# Side-chain substitutions in a minibinder against a SWIM-type domain

The surface that the binder covered was a stretch of β-sheet with an exposed edge, hydrophobic side chains on its face and loops on either side. It belonged to our target, a SWIM-type domain-containing protein from Aphidomorpha.

The target sequence: MRISLNDIFMYAKCTSSSRNLIEGEQVINSNHIVLCGKIQIENNANTTTIKSLVIQSSNLSEKPHEITGQLLMKGNLIEIIDFVCTCKAGASECCKHVVAVLLHLNR

The starting binder, 72 residues long: QEYSYEDVKALAKEAEALGVYFDLNPRLLKELANPPPSSGFSEATGRKFLRWAAELIMEFNREEAEIKRALQ

Folding the sequences together gives this model.
């Protein structure tokens, strides 16, 4: 089960040149995703809950950021819903950590 | 409480019985368990990350188990 790059671009409101995408790819290439958990909630509208831990690049000794989000299965399509990160004031703008997790789910 | 990489892996395996699937980063988790001097991680930091990973998995499994029991 994979989300597409187009799904990511639409959700994150980005293109291949956007800072959040470029930095998100750097997070994944730096191997900073610790784990990614998936709960298949098949009896609840085909929703999968995602929970992940991503290392803080600027402070390796700090508690990693926690990312939570949902994927909704609509036949052959997957809808990305409500991904949030525990990082600071930019969390509602689809930060690089959320993008990294979405790229991980694409791969 | 201290957790090894094998403890984290075992917890993730237990999660599968609850319908929870963890994609672990084994290279990173092994490095955190025994960080080389060049890694930028201290041994204390590595232990914290393994604890945080294990506790996240256990919390997630506990919450899912409670939900499934409530729906029975």

All structures and outcomes here were computed rather than measured, so real binding may differ.

The binder laid its strand, residues 20 to 24, along the target's edge from Val34 to Ile39. Its second helix sat by target Asn31 and Val34, and its third ran from the target's loop around Ser61 across the sheet. We will compare each variant with the template, meaning the best design up to that point. Residues are the binder's unless I assign them to the target.

## 1. Positions 22 and 25

With serine in place of Phe22 and leucine in place of Asn25, predicted binding was greatly diminished. Phe22, on the strand, had covered target Leu35 and Gly37, while Asn25, just beyond it, had hydrogen-bonded to target Asn31, Ile33 and Val34. The variant could not be placed reliably on the target. Losing either the aromatic ring or the amide might have been responsible.

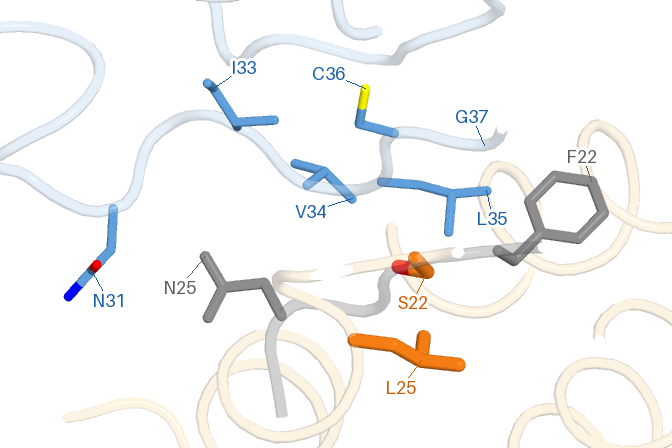
Serine in place of Phe22 and leucine in place of Asn25, with old side chains gray, new ones orange, and target residues, including Asn31, Val34 and Leu35, blue. Here and below, any dashes link polar atoms that lie close in one sampled model; the discussion ignores those that don't recur across predictions.

## 2. Positions 52 and 53

There was reason to expect that glutamate in place of Trp52, with isoleucine in place of Ala53, made binding weaker. On the third helix, Glu52 kept target Lys63 and Pro64 but lost target Glu62. Ile53 pressed against target Val34 and Leu53, which alanine had only grazed, while Phe41 and Leu56 lost contacts. The missing ring or crowding by isoleucine could each have contributed.

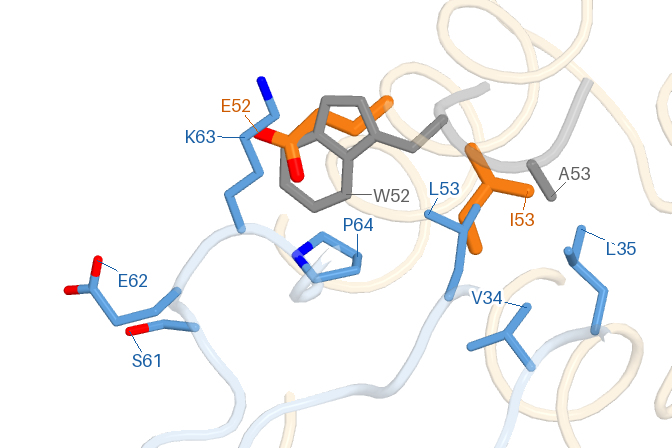
Glutamate in place of Trp52 and isoleucine in place of Ala53, near target Val34, Leu53, Lys63 and Pro64.

## 3. Positions 20 and 45

In our computational screen, isoleucine in place of Val20, with asparagine in place of Thr45, was predicted to strengthen binding. This variant became the template. Ile20 only brushed target Lys38 and Ile39, where valine had rested against the latter, and Asn45, on the third helix, met target Ser61 as threonine had. These contacts did not explain the gain.

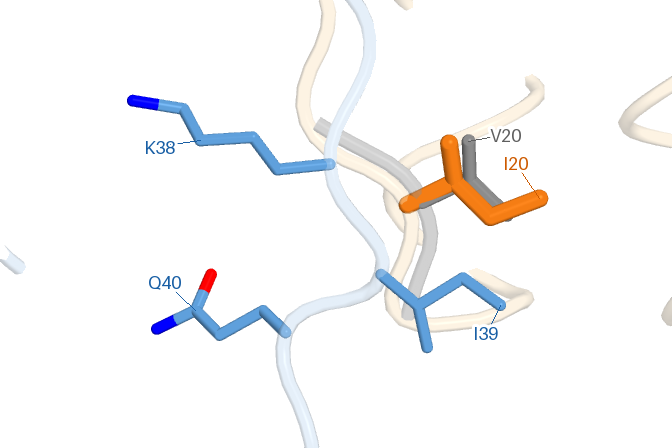
Isoleucine in place of Val20, beside target Lys38, Ile39 and Gln40.

## 4. Position 56

Phenylalanine in place of Leu56 likely made a tighter binder than the template, according to the model, and was carried forward. From the third helix, leucine had reached target Lys51, Leu53 and Glu66. The ring kept these and added target Leu35 and Ser52, so it probably covered this largely hydrophobic patch more completely.

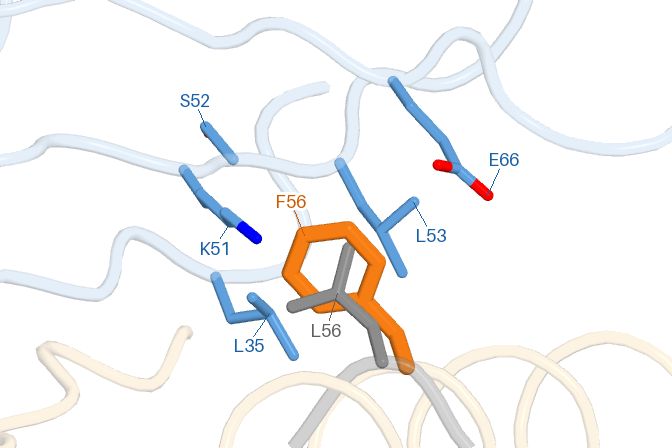
Phenylalanine in place of Leu56, among target Leu35, Lys51, Ser52, Leu53 and Glu66.

## 5. Positions 21, 60 and 64

With aspartate in place of Tyr21, isoleucine in place of Phe60 and valine in place of Glu64, predicted binding was enhanced, and all three entered the template. Position 21 kept its backbone hydrogen bond to target Lys38. On the third helix, Ile60 retained target Ile39 and Lys51 but lost target Gly37, and Val64 touched target Ile39 more lightly than glutamate had. Glu63 also lost its salt bridge to target Lys51, so the contacts offered no clear reason for the improvement.

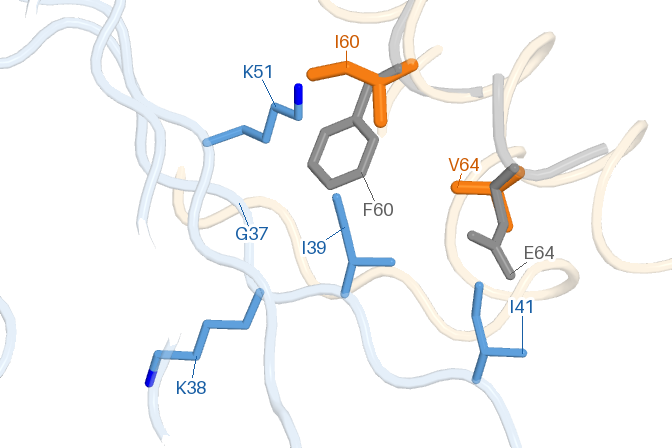
Isoleucine in place of Phe60 and valine in place of Glu64, near target Gly37, Ile39 and Lys51.

## 6. Position 57

Serine in place of Ile57 was expected to make binding neither stronger nor weaker, and the template stayed. Serine scarcely reached target Leu35, against which isoleucine had rested. Meanwhile Phe22 traded its packing for a backbone hydrogen bond to target Cys36. Position 57 apparently did not need a hydrophobic side chain.

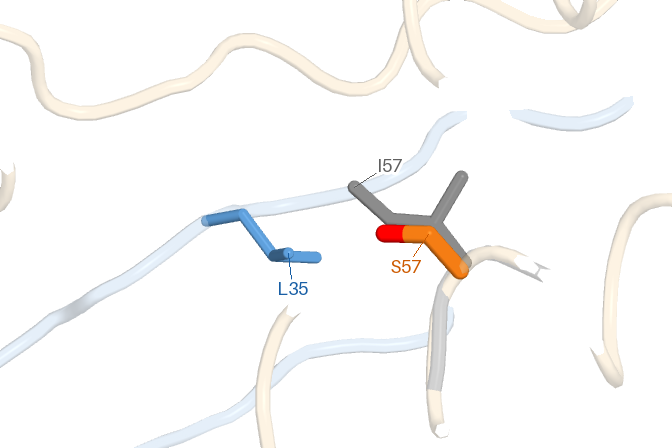
Serine in place of Ile57, beside target Leu35.

## 7. Positions 28, 39 and 56

Serine in place of Leu28, leucine in place of Ser39 and serine in place of Phe56 were together predicted to weaken binding sharply. Leu28, on the second helix, had lain against target Asn31, His32, Val34 and Ile55, and serine kept only the first. Ser56 kept only target Leu53. In the loop, Ser39 had grazed target Leu60, and leucine found no stable partner. Shrinking two hydrophobic side chains probably outweighed a new salt bridge from Asp23 to target Lys38.

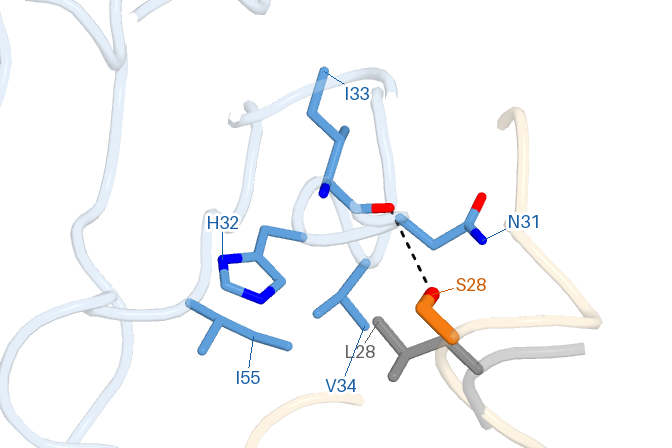
Serine in place of Leu28, near target Asn31, His32, Val34 and Ile55.

## 8. Position 49

Leucine in place of Phe49 left the modelled binder neither tighter nor looser, and was not kept. This third-helix position held on to target Ile55 and Pro64 but lost target Leu60, while Lys48 gained a hydrogen bond to the backbone of target Ser61. A smaller hydrophobic side chain seemed sufficient here.

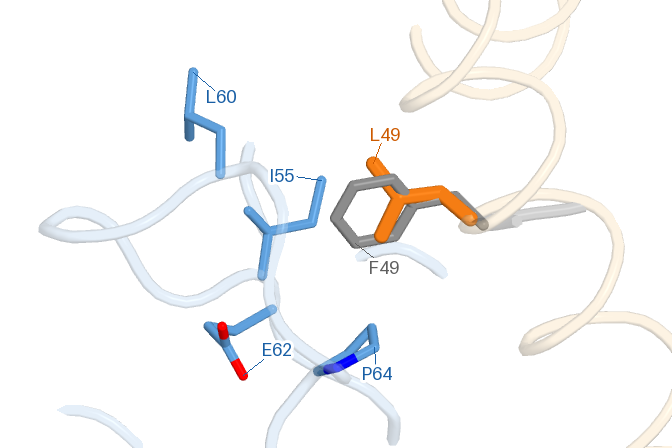
Leucine in place of Phe49, among target Ile55, Leu60 and Pro64.

## 9. Position 24

With arginine in place of Leu24, computed binding was greatly diminished. Both side chains contacted target Leu35, but the surroundings suffered. Gly19 lost its backbone hydrogen bond to target Gln40, Phe22 lost target Leu35, and Leu28 lost target His32, although Asp23 gained a salt bridge to target Lys38. A long, charged side chain beside a hydrophobic patch may have unsettled the whole strand.

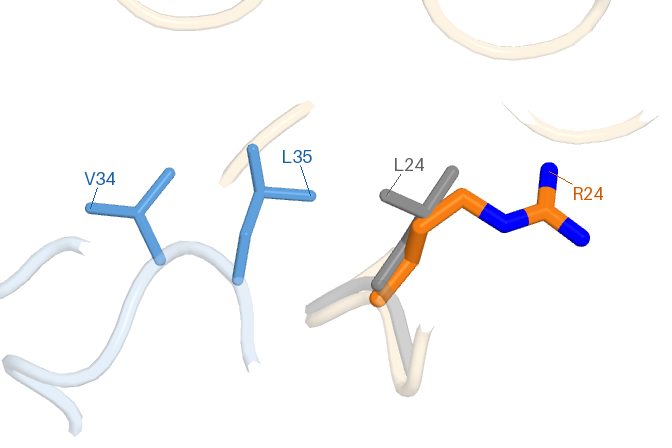
Arginine in place of Leu24, beside target Val34 and Leu35.

## 10. Position 45

There was reason to expect about the same binding with leucine in place of Asn45, so the template kept asparagine. Leucine maintained the contact with target Ser61 and added target Leu60. Extra hydrophobic contact with this loop seemed to be worth little.

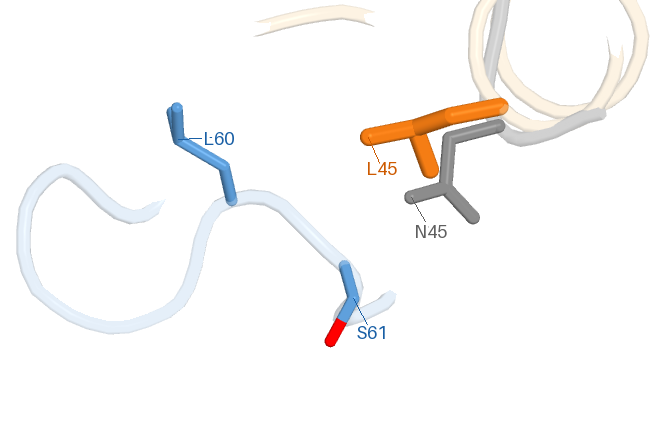
Leucine in place of Asn45, beside target Leu60 and Ser61.

## 11. Positions 24, 27 and 56

In our screen, tyrosine in place of Leu24, leucine in place of Arg27 and methionine in place of Phe56 were predicted to weaken binding. Tyr24 still met target Leu35, but Leu27 let go of target Asn31, and Met56 lost target Leu35 and Lys51. Asn25, though unchanged, lost its hold on target Ile33 and Val34. No single substitution could be blamed.

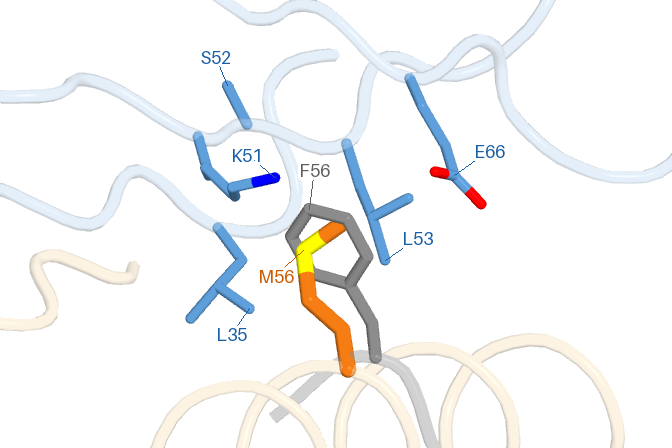
Methionine in place of Phe56, near target Leu35, Lys51 and Leu53.

## 12. Position 27

Lysine in place of Arg27 likely made the binder neither tighter nor looser in the model, and arginine stayed. On the second helix, arginine had leaned against target Asn31, whereas lysine kept the positive charge but hardly reached it. That contact was probably dispensable.

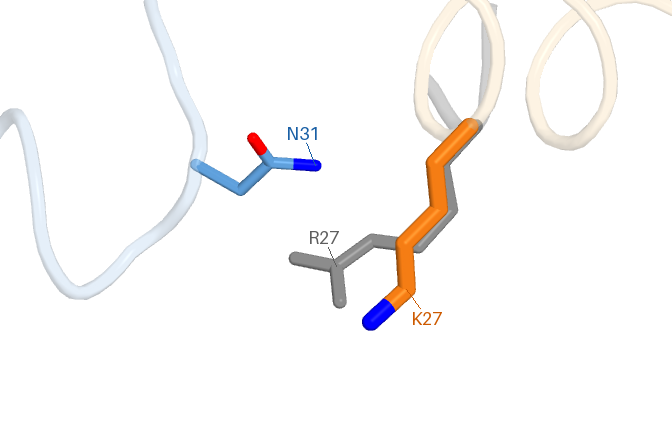
Lysine in place of Arg27, beside target Asn31.

## 13. Positions 45 and 56

With glycine in place of Asn45 and isoleucine in place of Phe56, predicted binding was diminished. Gly45 lost target Ser61 and only skimmed target Leu60, while Ile56 kept just target Leu53 and Glu66. Ile60 lost target Ile39, and new contacts from Asp23, Leu32 and Phe49 did not compensate. Poorer coverage of the sheet was a plausible cause, as was glycine's tendency to destabilize helices.

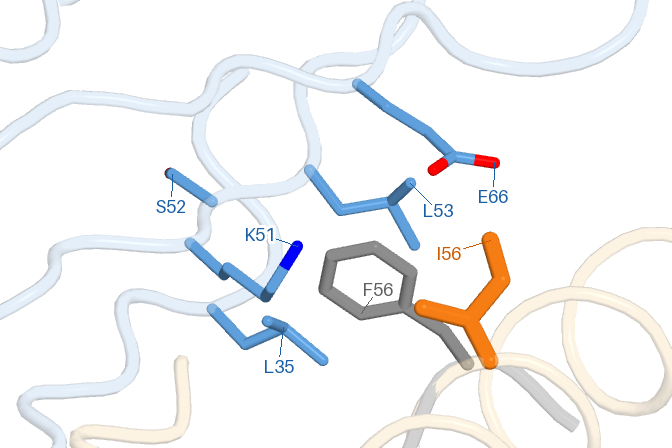
Isoleucine in place of Phe56, near target Leu35, Leu53 and Glu66.

## 14. Positions 21 and 23

Tyrosine in place of Asp21, with leucine in place of Asp23, was expected to make binding neither stronger nor weaker, and the template stood. The backbone hydrogen bonds to target Lys38 and Cys36 survived, while the bond from position 23 to target His104 disappeared. Strands pair through their backbones, which may be why such different side chains were tolerated.

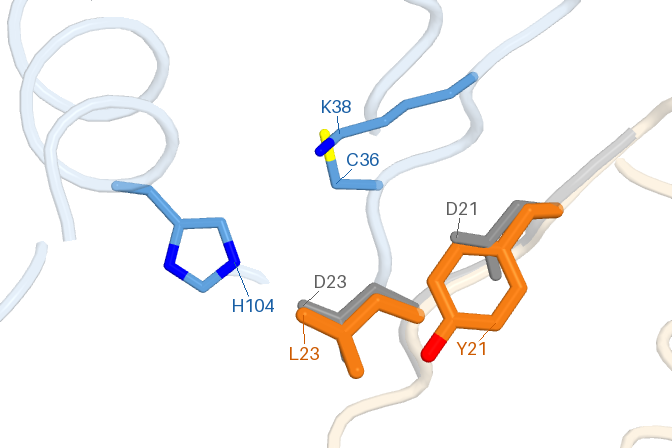
Tyrosine in place of Asp21 and leucine in place of Asp23, near target Cys36, Lys38 and His104.

## 15. Positions 28 and 56

Asparagine in place of Leu28, with tryptophan in place of Phe56, was predicted to weaken binding severely. Tryptophan reached the same target residues as phenylalanine. Asn28 lost target His32, Val34 and Ile55 and hydrogen-bonded to the backbone of target Ile33, while Asn25 lost its bonds to target Asn31 and Ile33. The new amide may have competed with Asn25, although tryptophan's bulk could also have hurt, since Phe22 lost target Leu35.

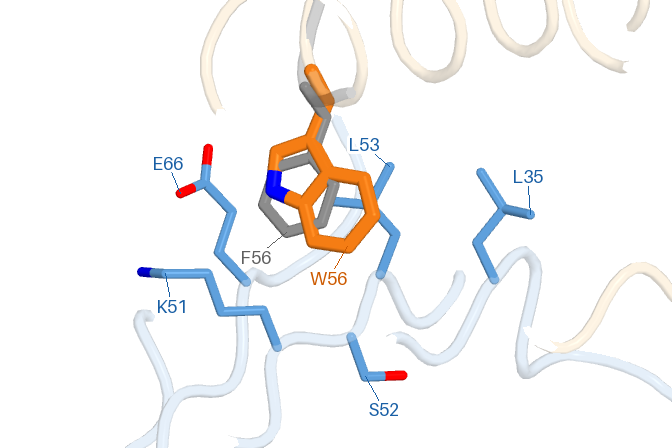
Tryptophan in place of Phe56, among target Leu35, Lys51, Leu53 and Glu66.

## 16. Positions 23 and 56

Serine in place of Asp23 and asparagine in place of Phe56 likely made a looser binder, by the model's estimate. Ser23 kept the backbone bond to target Cys36 but lost target His104, and Asn56 retained only target Leu53. Because the histidine bond had been lost before without evident cost, the missing ring was the likelier cause.

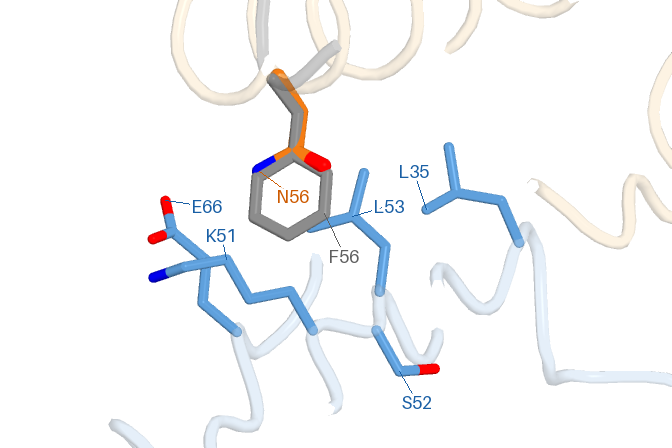
Asparagine in place of Phe56, near target Leu35, Lys51 and Leu53.

## 17. Positions 19 and 23

With serine in place of Gly19 and tyrosine in place of Asp23, predicted binding was preserved, and the template was unchanged. Ser19, in the loop before the strand, kept the backbone bond to target Gln40. Tyr23 stayed paired with target Cys36 and lay against it and target His104, giving up the hydrogen bond to the histidine. Again, the backbone seemed to matter most.

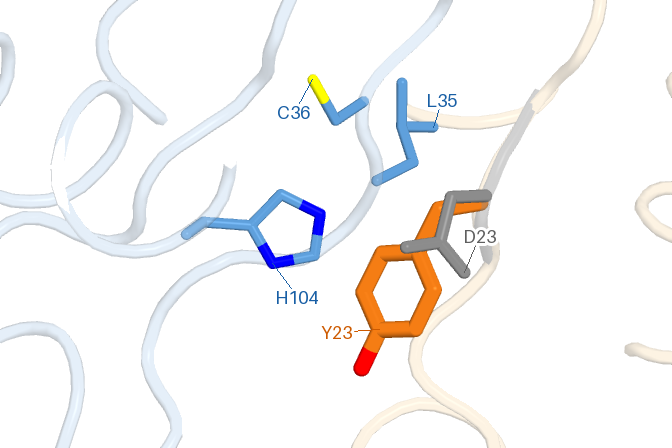
Tyrosine in place of Asp23, beside target Leu35, Cys36 and His104.

## What the predictions favored

The best design overall was variant 5, predicted to bind far better than the start. It carried Ile20, Asp21, Asn45, Phe56, Ile60 and Val64.

Its sequence: QEYSYEDVKALAKEAEALGIDFDLNPRLLKELANPPPSSGFSEANGRKFLRWAAEFIMEINREVAEIKRALQ

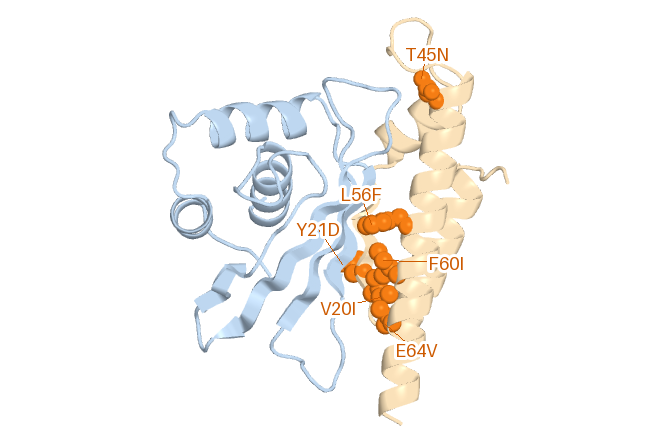
The final complex, with the target pale blue, the binder pale orange and the side chains that differ from the start as orange spheres.

The predictions favored a binder strand paired with the target's exposed edge, flanked by hydrophobic side chains over target Val34, Leu35, Leu53 and Ile55. The clearest evidence came from single substitutions: phenylalanine outdid leucine at position 56, and leucine far outdid arginine at 24. Combined substitutions suggested, less directly, keeping aromatic rings at 22 and 52, a hydrogen-bonding asparagine at 25 and a hydrophobic leucine at 28.

There was more freedom at positions 19, 21 and 23, where backbone bonds persisted, and at 27, 45 and 57, while position 49 accepted either phenylalanine or leucine. The changes to avoid, on these predictions, were a positive charge at 24, a small polar side chain at 28, and replacement of Phe56, which fared worse in every combination tried.